# Remodelling a minibinder against a DUF3467 protein

The target was a DUF3467 domain-containing protein from Chloroflexota. Its binding site combined a set of strands with neighbouring loops, one of them rich in proline.

Target sequence: MAEQKQIKLNLPPDLNPIFSNMIRVGHTPAEFVLDFFKLLPSMETINVDTRIILTPLGAKMLLRVLSENIQRYETAFGEIRMPSPPHTLADDLFNLGGQPPTDGK

Starting minibinder, 88 residues: SEEEEYVVLVWELIYAMQDLDEKALLAVFDEFMEKFGDEYSEEEKERKKKKLLEALEEYKEEKKKEEKGGGMNSNYEAVDAIIDLLLN

A model of the two together, with the target as the first chain:
């Protein structure tokens, strides 16, 4: 109160972070749905741990912010190695004319 | 780590399905079963391989029906198909 009055983003001390190693994304015309969950080798069931709903604009802004932060991370700590399927057999099959490139996103 | 390797191979299955790349999908599946499929009999592995190829064909057909721009469910359907394969 002695300072200026302003609204701040608050991090409650009891906020529990959620670890996730798997993501599922879908959308309708009105919204994007991001489901976060965990996959471990011995699981008998898999439950979505949290679901985030974004507007299409919100999803687009998230993509931009995340992309920028990944670039900064890689500049500081080295390239993040993306998993990818083997490509050599697919190249042989299509003579390079109609094969889409491997694109994880 | 073993957990990291498991998740990486699952993502490789998902990406191969999204790319409609049957050869890559089968190669990754074989590696996955070699490393993590000890609990499955050979009959179960063959059943899962058959289901995987059926899921790929279903994914291809859905993608054709949904205009290229109609890929509204990004990796949604591929993730569901792979997760279903792993659990069932």
């Amino acid at each position: 109160m002695a300072e200026q009055k302003q609204i701040k983003l608050n991090l409650p001390p009891d906020l529990n972070p959620i670890f996730s190693n798997m993501i599922r994304v879908g959308h309708t015309p009105a919204e994007f749905v991001l489901d976060f969950f965990k996959l471990l080798p011995s699981m008998e069931t898999i439950n979505v741990d949290t679901r985030i709903i974004l507007t299409p604009l919100g999803a687009k802004m998230l993509l931009r912010v995340l992309s920028e932060n990944i670039q900064r991370y890689e500049t500081a700590f080295g390239e993040i190695r993306m998993p990818s399927p083997p490509h050599t057999l697919a190249d042989d099959l299509f003579n390079l004319g109609g094969q889409p490139p491997t694109d994880g996103k | 780590s073993e957990e990291e390797e498991y998740v990486v191979l699952v993502w490789e299955l998902i990406y191969a399905m999204q790319d409609l790349d049957e050869k890559a999908l089968l190669a990754v599946f074989d590696e996955f079963m070699e490393k993590f499929g000890d609990e499955y009999s050979e009959e179960e592995k063959e059943r899962k391989k058959k289901k995987l190829l059926e899921a790929l064909e279903e994914y291809k057909e859905e993608k054709k029906k949904e205009e290229k721009g109609g890929g509204m469910n990004s990796n949604y359907e591929a993730v569901d198909a792979i997760i279903d394969l792993l659990l069932n």

All structures and binding outcomes here were computed, with no experiment behind them. Each step changed the baseline, meaning the best binder so far.

## Step 1: I83Y

Predicted binding strength for the I83Y variant was lower than for the baseline. I83, on the binder's fourth helix, had rested against target L39 and I46. The variant could not be placed reliably; perhaps tyrosine was too bulky or polar for that hydrophobic patch.

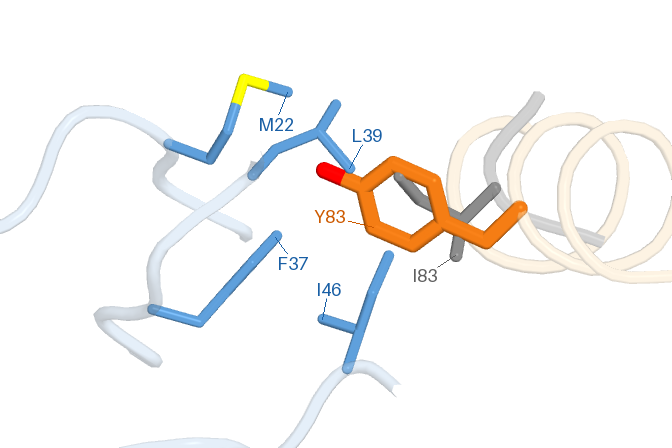
I83Y beside target M22, F37, L39 and I46, with the old side chain gray, the new one orange and target residues blue. Here and below, any dashes link polar atoms that lie close in one sampled model; the text counts only contacts that most of the models share.

## Step 2: V8I, D19N, V79F

Built from the baseline, the V8I, D19N, V79F variant was modelled as neither clearly stronger nor weaker, and was set aside. Binder I8 reached target R81 and P83, F79 added target M22 and F37, and N19 found no steady partner. Losses elsewhere, including binder W11's hydrogen bond to the target N21 backbone, may have offset those gains.

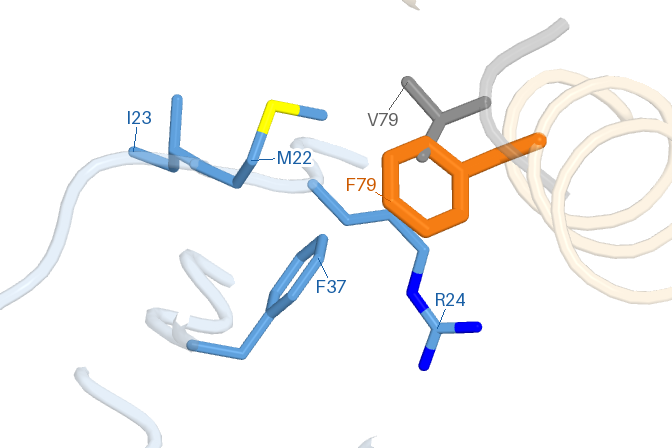
V79F near target M22, I23, R24 and F37.

## Step 3: E3S, Y6E, D80H

With E3S, Y6E and D80H made, the binder was expected to grip more loosely than the baseline. Binder E3 and Y6 had covered the target's L39–P41 loop, while D80 formed a salt bridge with target R24. No trustworthy pose emerged, and the loss of either ring or charge could have contributed.

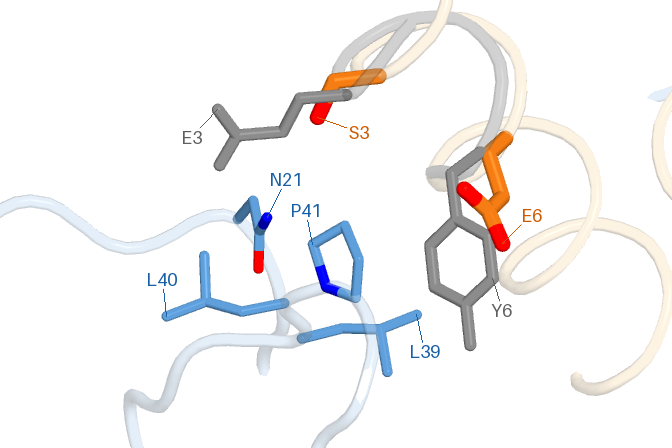
Y6E and E3S beside target N21, L39, L40 and P41.

## Step 4: Y6W, N75M

The binder bearing Y6W and N75M was predicted to stick worse than the baseline, in an uncertain position. Tryptophan may have fitted the target's L39–P41 loop poorly, and methionine's side chain could not reproduce binder N75's hydrogen bond to the target V25 backbone.

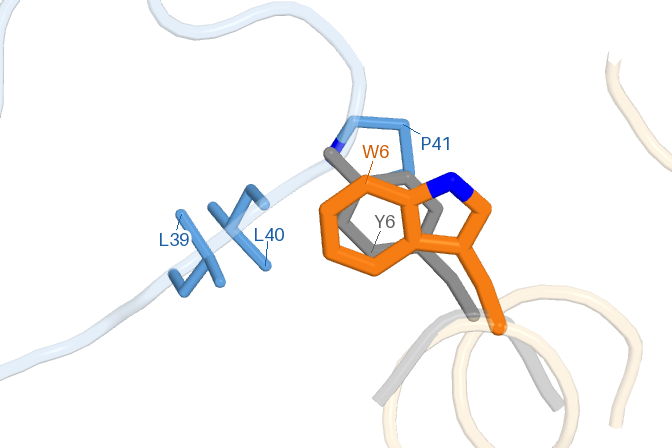
Y6W beside target L39, L40 and P41.

## Step 5: E12M

Next came E12M, and computed affinity improved. On the binder's first helix, E12 had touched target P83 and S84; methionine extended that contact to P85 and P86. A flexible, nonpolar chain probably suited the proline rings better than a carboxylate. This became the baseline.

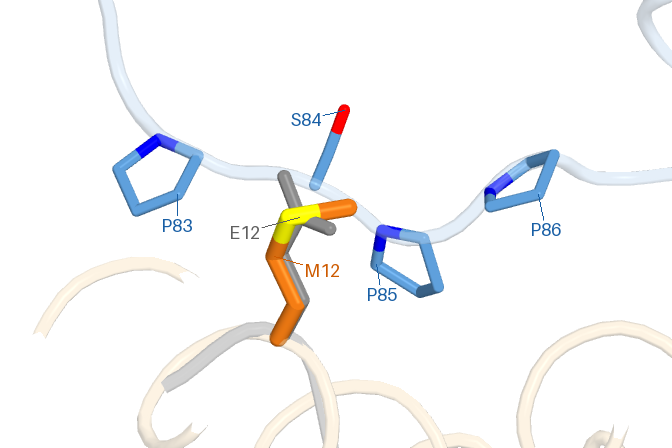
E12M along target P83, S84, P85 and P86.

## Step 6: M72G

Variant M72G behaved in the model much like the baseline, and was not kept. This binder loop position only grazed target H27 with either residue, so the methionine apparently contributed little.

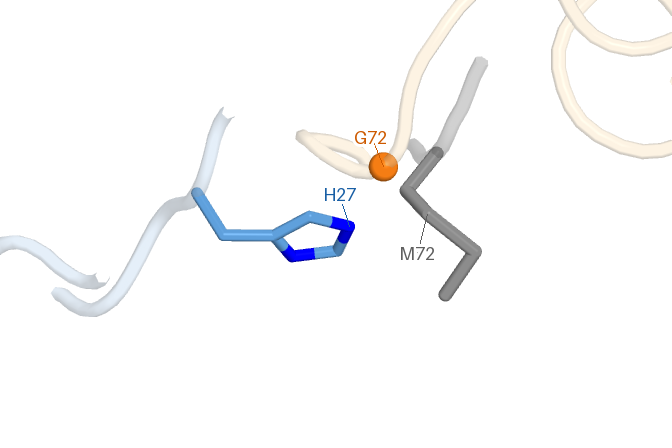
M72G next to target H27.

## Step 7: E3K, Y6L

For E3K with Y6L, predicted binding strength fell far below the baseline's. The pair reversed a charge beside target L40 and removed the ring that had lain across target L39–P41. Without a dependable pose, the cause remained unclear.

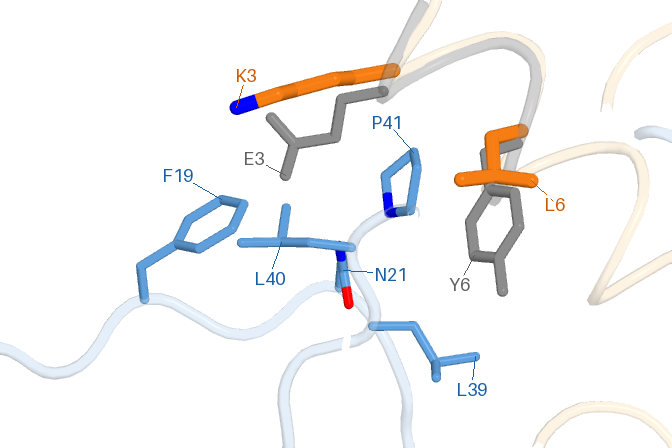
E3K and Y6L, laid onto the earlier design's pose, near target F19, N21 and L39–P41.

## Step 8: V10Y

Made from the baseline, the V10Y variant was the weaker predicted binder. Binder V10 had contacted both target M22 and L39, whereas tyrosine kept only L39. Contacts shifted elsewhere too, with binder I83 leaving target L39, suggesting that the larger ring disturbed how the helices sat.

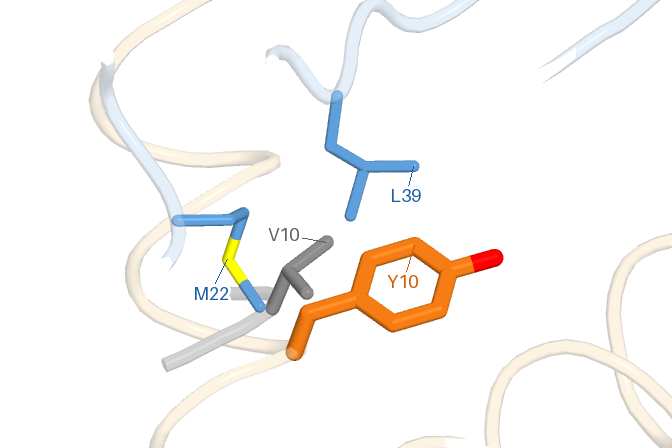
V10Y beside target M22 and L39.

## Step 9: D80E

Once D80E was made, the modelled grip was looser than the baseline's. The salt bridge to target R24 survived, although binder Y15 lost target P83. The longer acid may have nudged the binder, but the contacts offered no firm explanation.

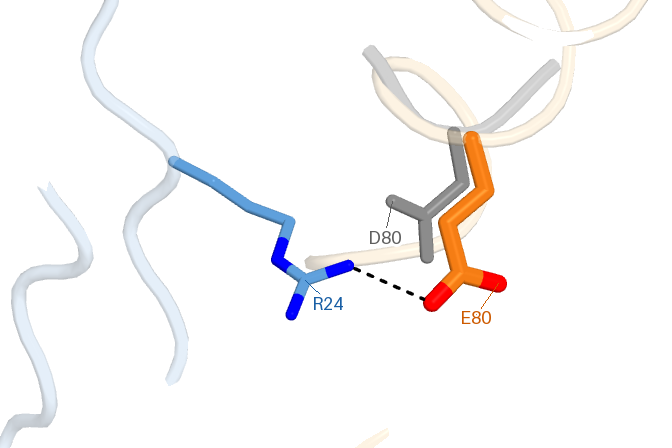
D80E facing target R24.

## Step 10: E3Y, A16I, L86Y

The binder carrying E3Y, A16I and L86Y was expected to stick far worse than the baseline. Binder E3 had leaned on target L40, while A16 and L86 merely brushed target P85 and L39, respectively. All three side chains grew, so crowding was plausible, but no reliable pose was available to check.

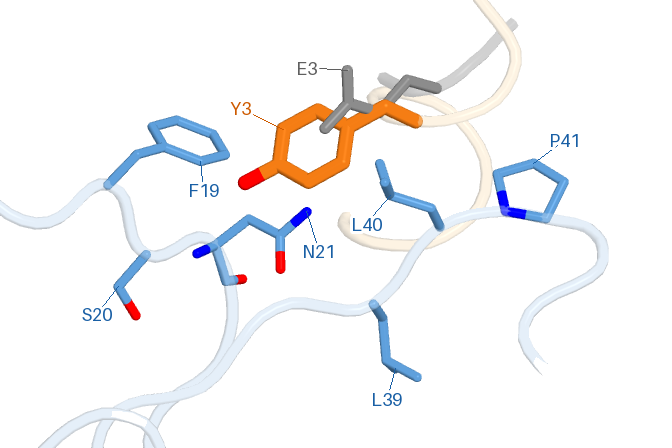
E3Y, laid onto the earlier design's pose, near target F19–N21 and L39–P41.

## Step 11: M72G, N73W, Y76F

With M72G, N73W and Y76F, computed affinity improved greatly. Binder N73 had lacked a steady partner; tryptophan lay against target G26, H27 and V33 and hydrogen-bonded to the H27 backbone. Binder G72 also bonded to H27 through its own backbone. Binder F76 gave up tyrosine's hydrogen bonds to target R24 and D35 but spread its packing to V33 and D35.

Since M72G alone had been neutral, the gain probably required one or both aromatic changes. All three were carried forward.

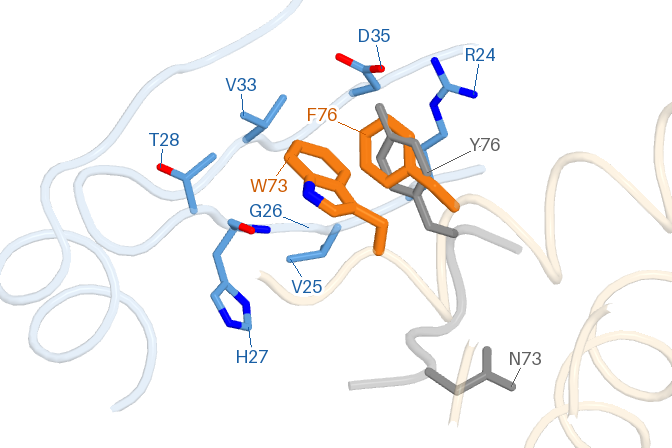
Y76F and N73W over target R24–T28, V33 and D35.

## Step 12: A27H, G72T

The A27H, G72T variant behaved as a severely compromised binder in the model. Binder position 27, on the second helix, traded target H87 for P86. Binder T72 touched target H27 without glycine's hydrogen bonds, and W73 lost its bond there too. Branched threonine may have distorted the loop, though its effect was not isolated.

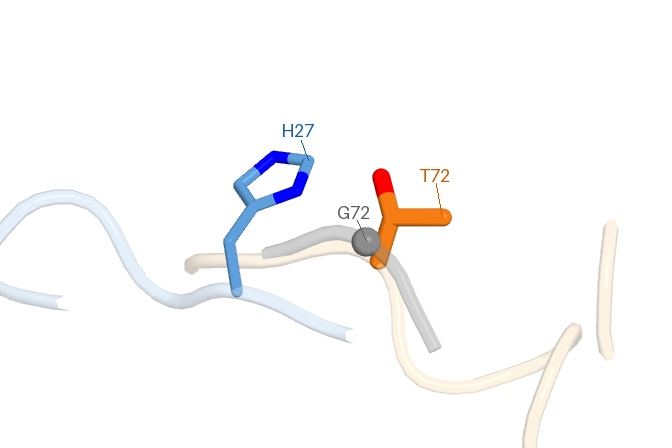
G72T against target H27.

## Step 13: G72T, I83R

For G72T with I83R, predicted binding was far weaker than for the baseline. Binder positions 72 and 73 again lost their bonds to the target H27 backbone. Binder R83 also left target L39 and brought a positive charge close to target R24, probably adding repulsion.

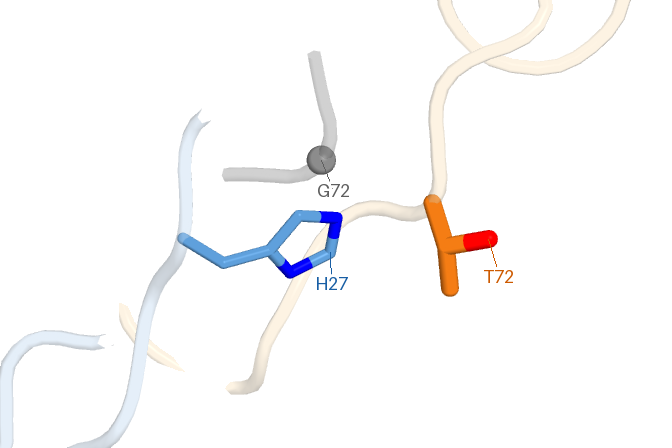
G72T near target H27, with the old binder laid onto the new pose.

## Step 14: Y15F, L87M

The Y15F, L87M variant was the stronger predicted binder and became the baseline. Binder F15 kept target M82 but lost P83, M87 stayed on target I46, and binder I83 moved from target L39 and I46 to F37. A better nonpolar fit was possible, but the contacts did not clearly explain the gain or assign it to either change.

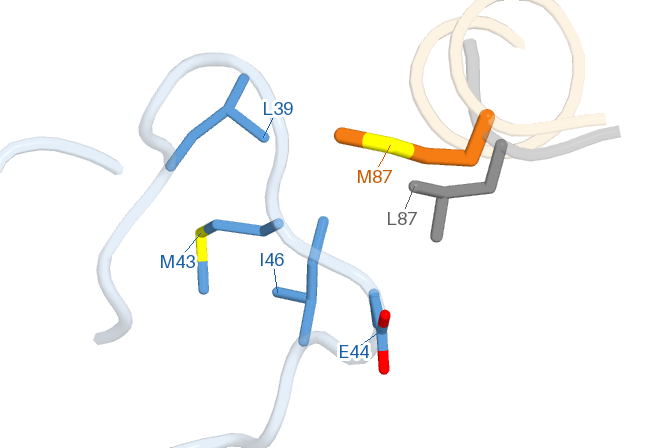
L87M near target L39, M43, E44 and I46.

## Step 15: G72Q

After G72Q, the binder was expected to hold the target more loosely than the baseline did. Glutamine preserved the backbone-to-backbone bond with target H27 but lost glycine's other hydrogen bond to that residue. With binder W73 and F76 in place, the loop may have benefited from glycine's conformational freedom.

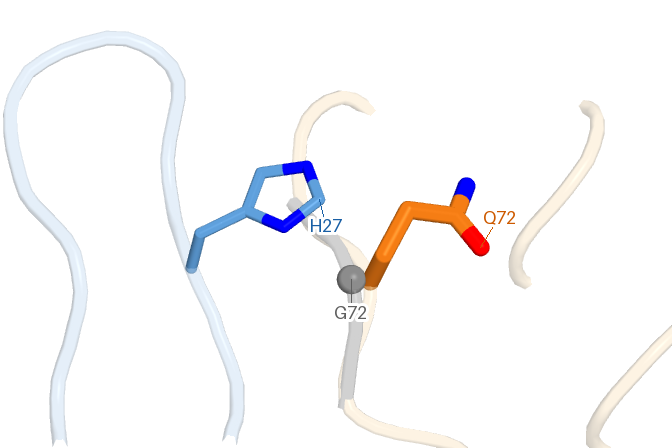
G72Q beside target H27.

## Step 16: V10W, W11R

The binder bearing V10W and W11R stuck worse than the baseline in the prediction. Binder W10 lost target M22, just as tyrosine had. Binder R11 preserved the bond to the target N21 backbone but lost I23, so poorer hydrophobic packing at either position could have been responsible.

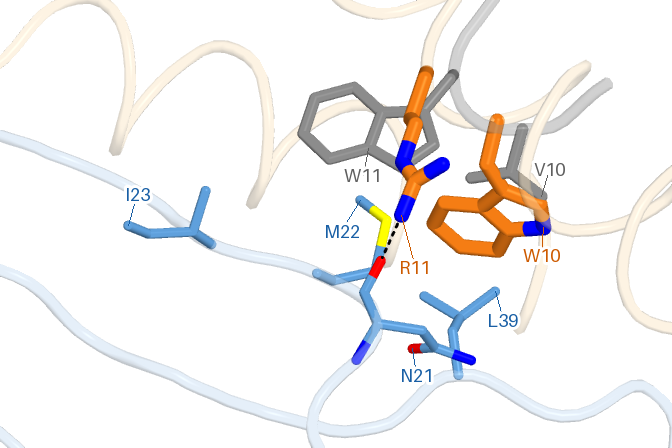
W11R and V10W beside target N21, M22, I23 and L39.

## Step 17: F76Y

With F76Y, computed affinity worsened sharply. The restored tyrosine hydrogen-bonded to target D35 and R51 but lost contact with V33. This single reversal showed that phenylalanine mattered in this background. Presumably the new bonds did not repay the cost of desolvating the hydroxyl and shifting the ring.

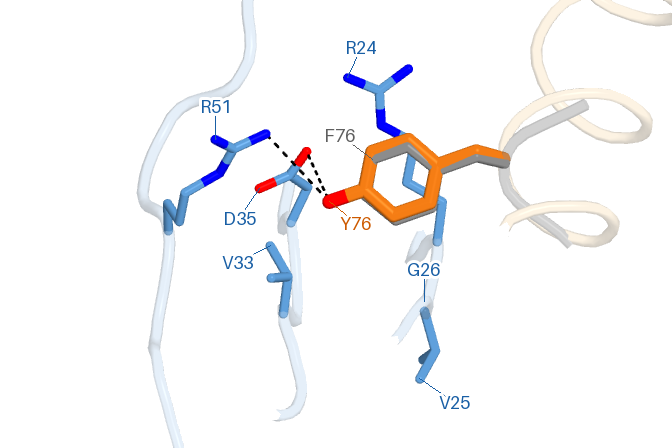
F76Y among target R24–G26, V33, D35 and R51.

## What the target wanted

The best design came from step 14. It carried E12M, Y15F, M72G, N73W, Y76F and L87M, and was predicted to bind far better than the start, with a confidently modelled interface.

Final sequence: SEEEEYVVLVWMLIFAMQDLDEKALLAVFDEFMEKFGDEYSEEEKERKKKKLLEALEEYKEEKKKEEKGGGGWSNFEAVDAIIDLLMN

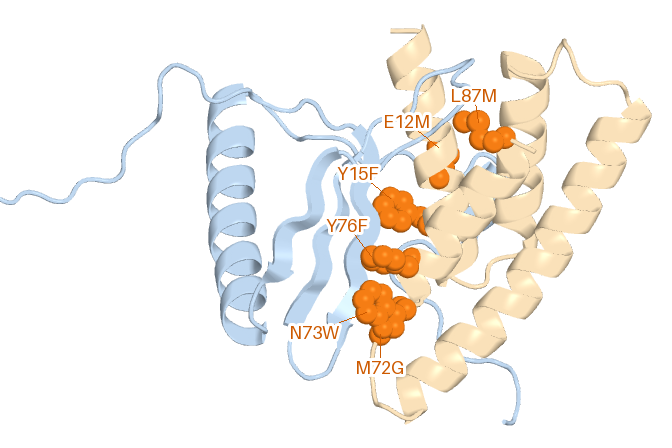
The final complex, with the target pale blue, the binder pale orange and side chains that differ from the start as orange spheres.

Along the target's R24–H27 strand and nearby V33, the predictions favored binder W73 and a hydroxyl-free F76, with G72 pairing backbone to backbone. Aspartate was preferred to glutamate at binder position 80, opposite target R24. The target's M82–P86 stretch suited nonpolar partners, most clearly binder M12; binder F15 there and M87 on target I46 were supported only as a pair.

Around target N21–I23 and L39–P41, the predictions favored keeping the binder's small V10 and, on evidence from combined changes, E3 and the aromatic Y6 and W11. They argued against large rings at binder position 10, tyrosine at 76 or 83, replacing G72 in the remodelled loop and, less certainly, a positive charge near target R24.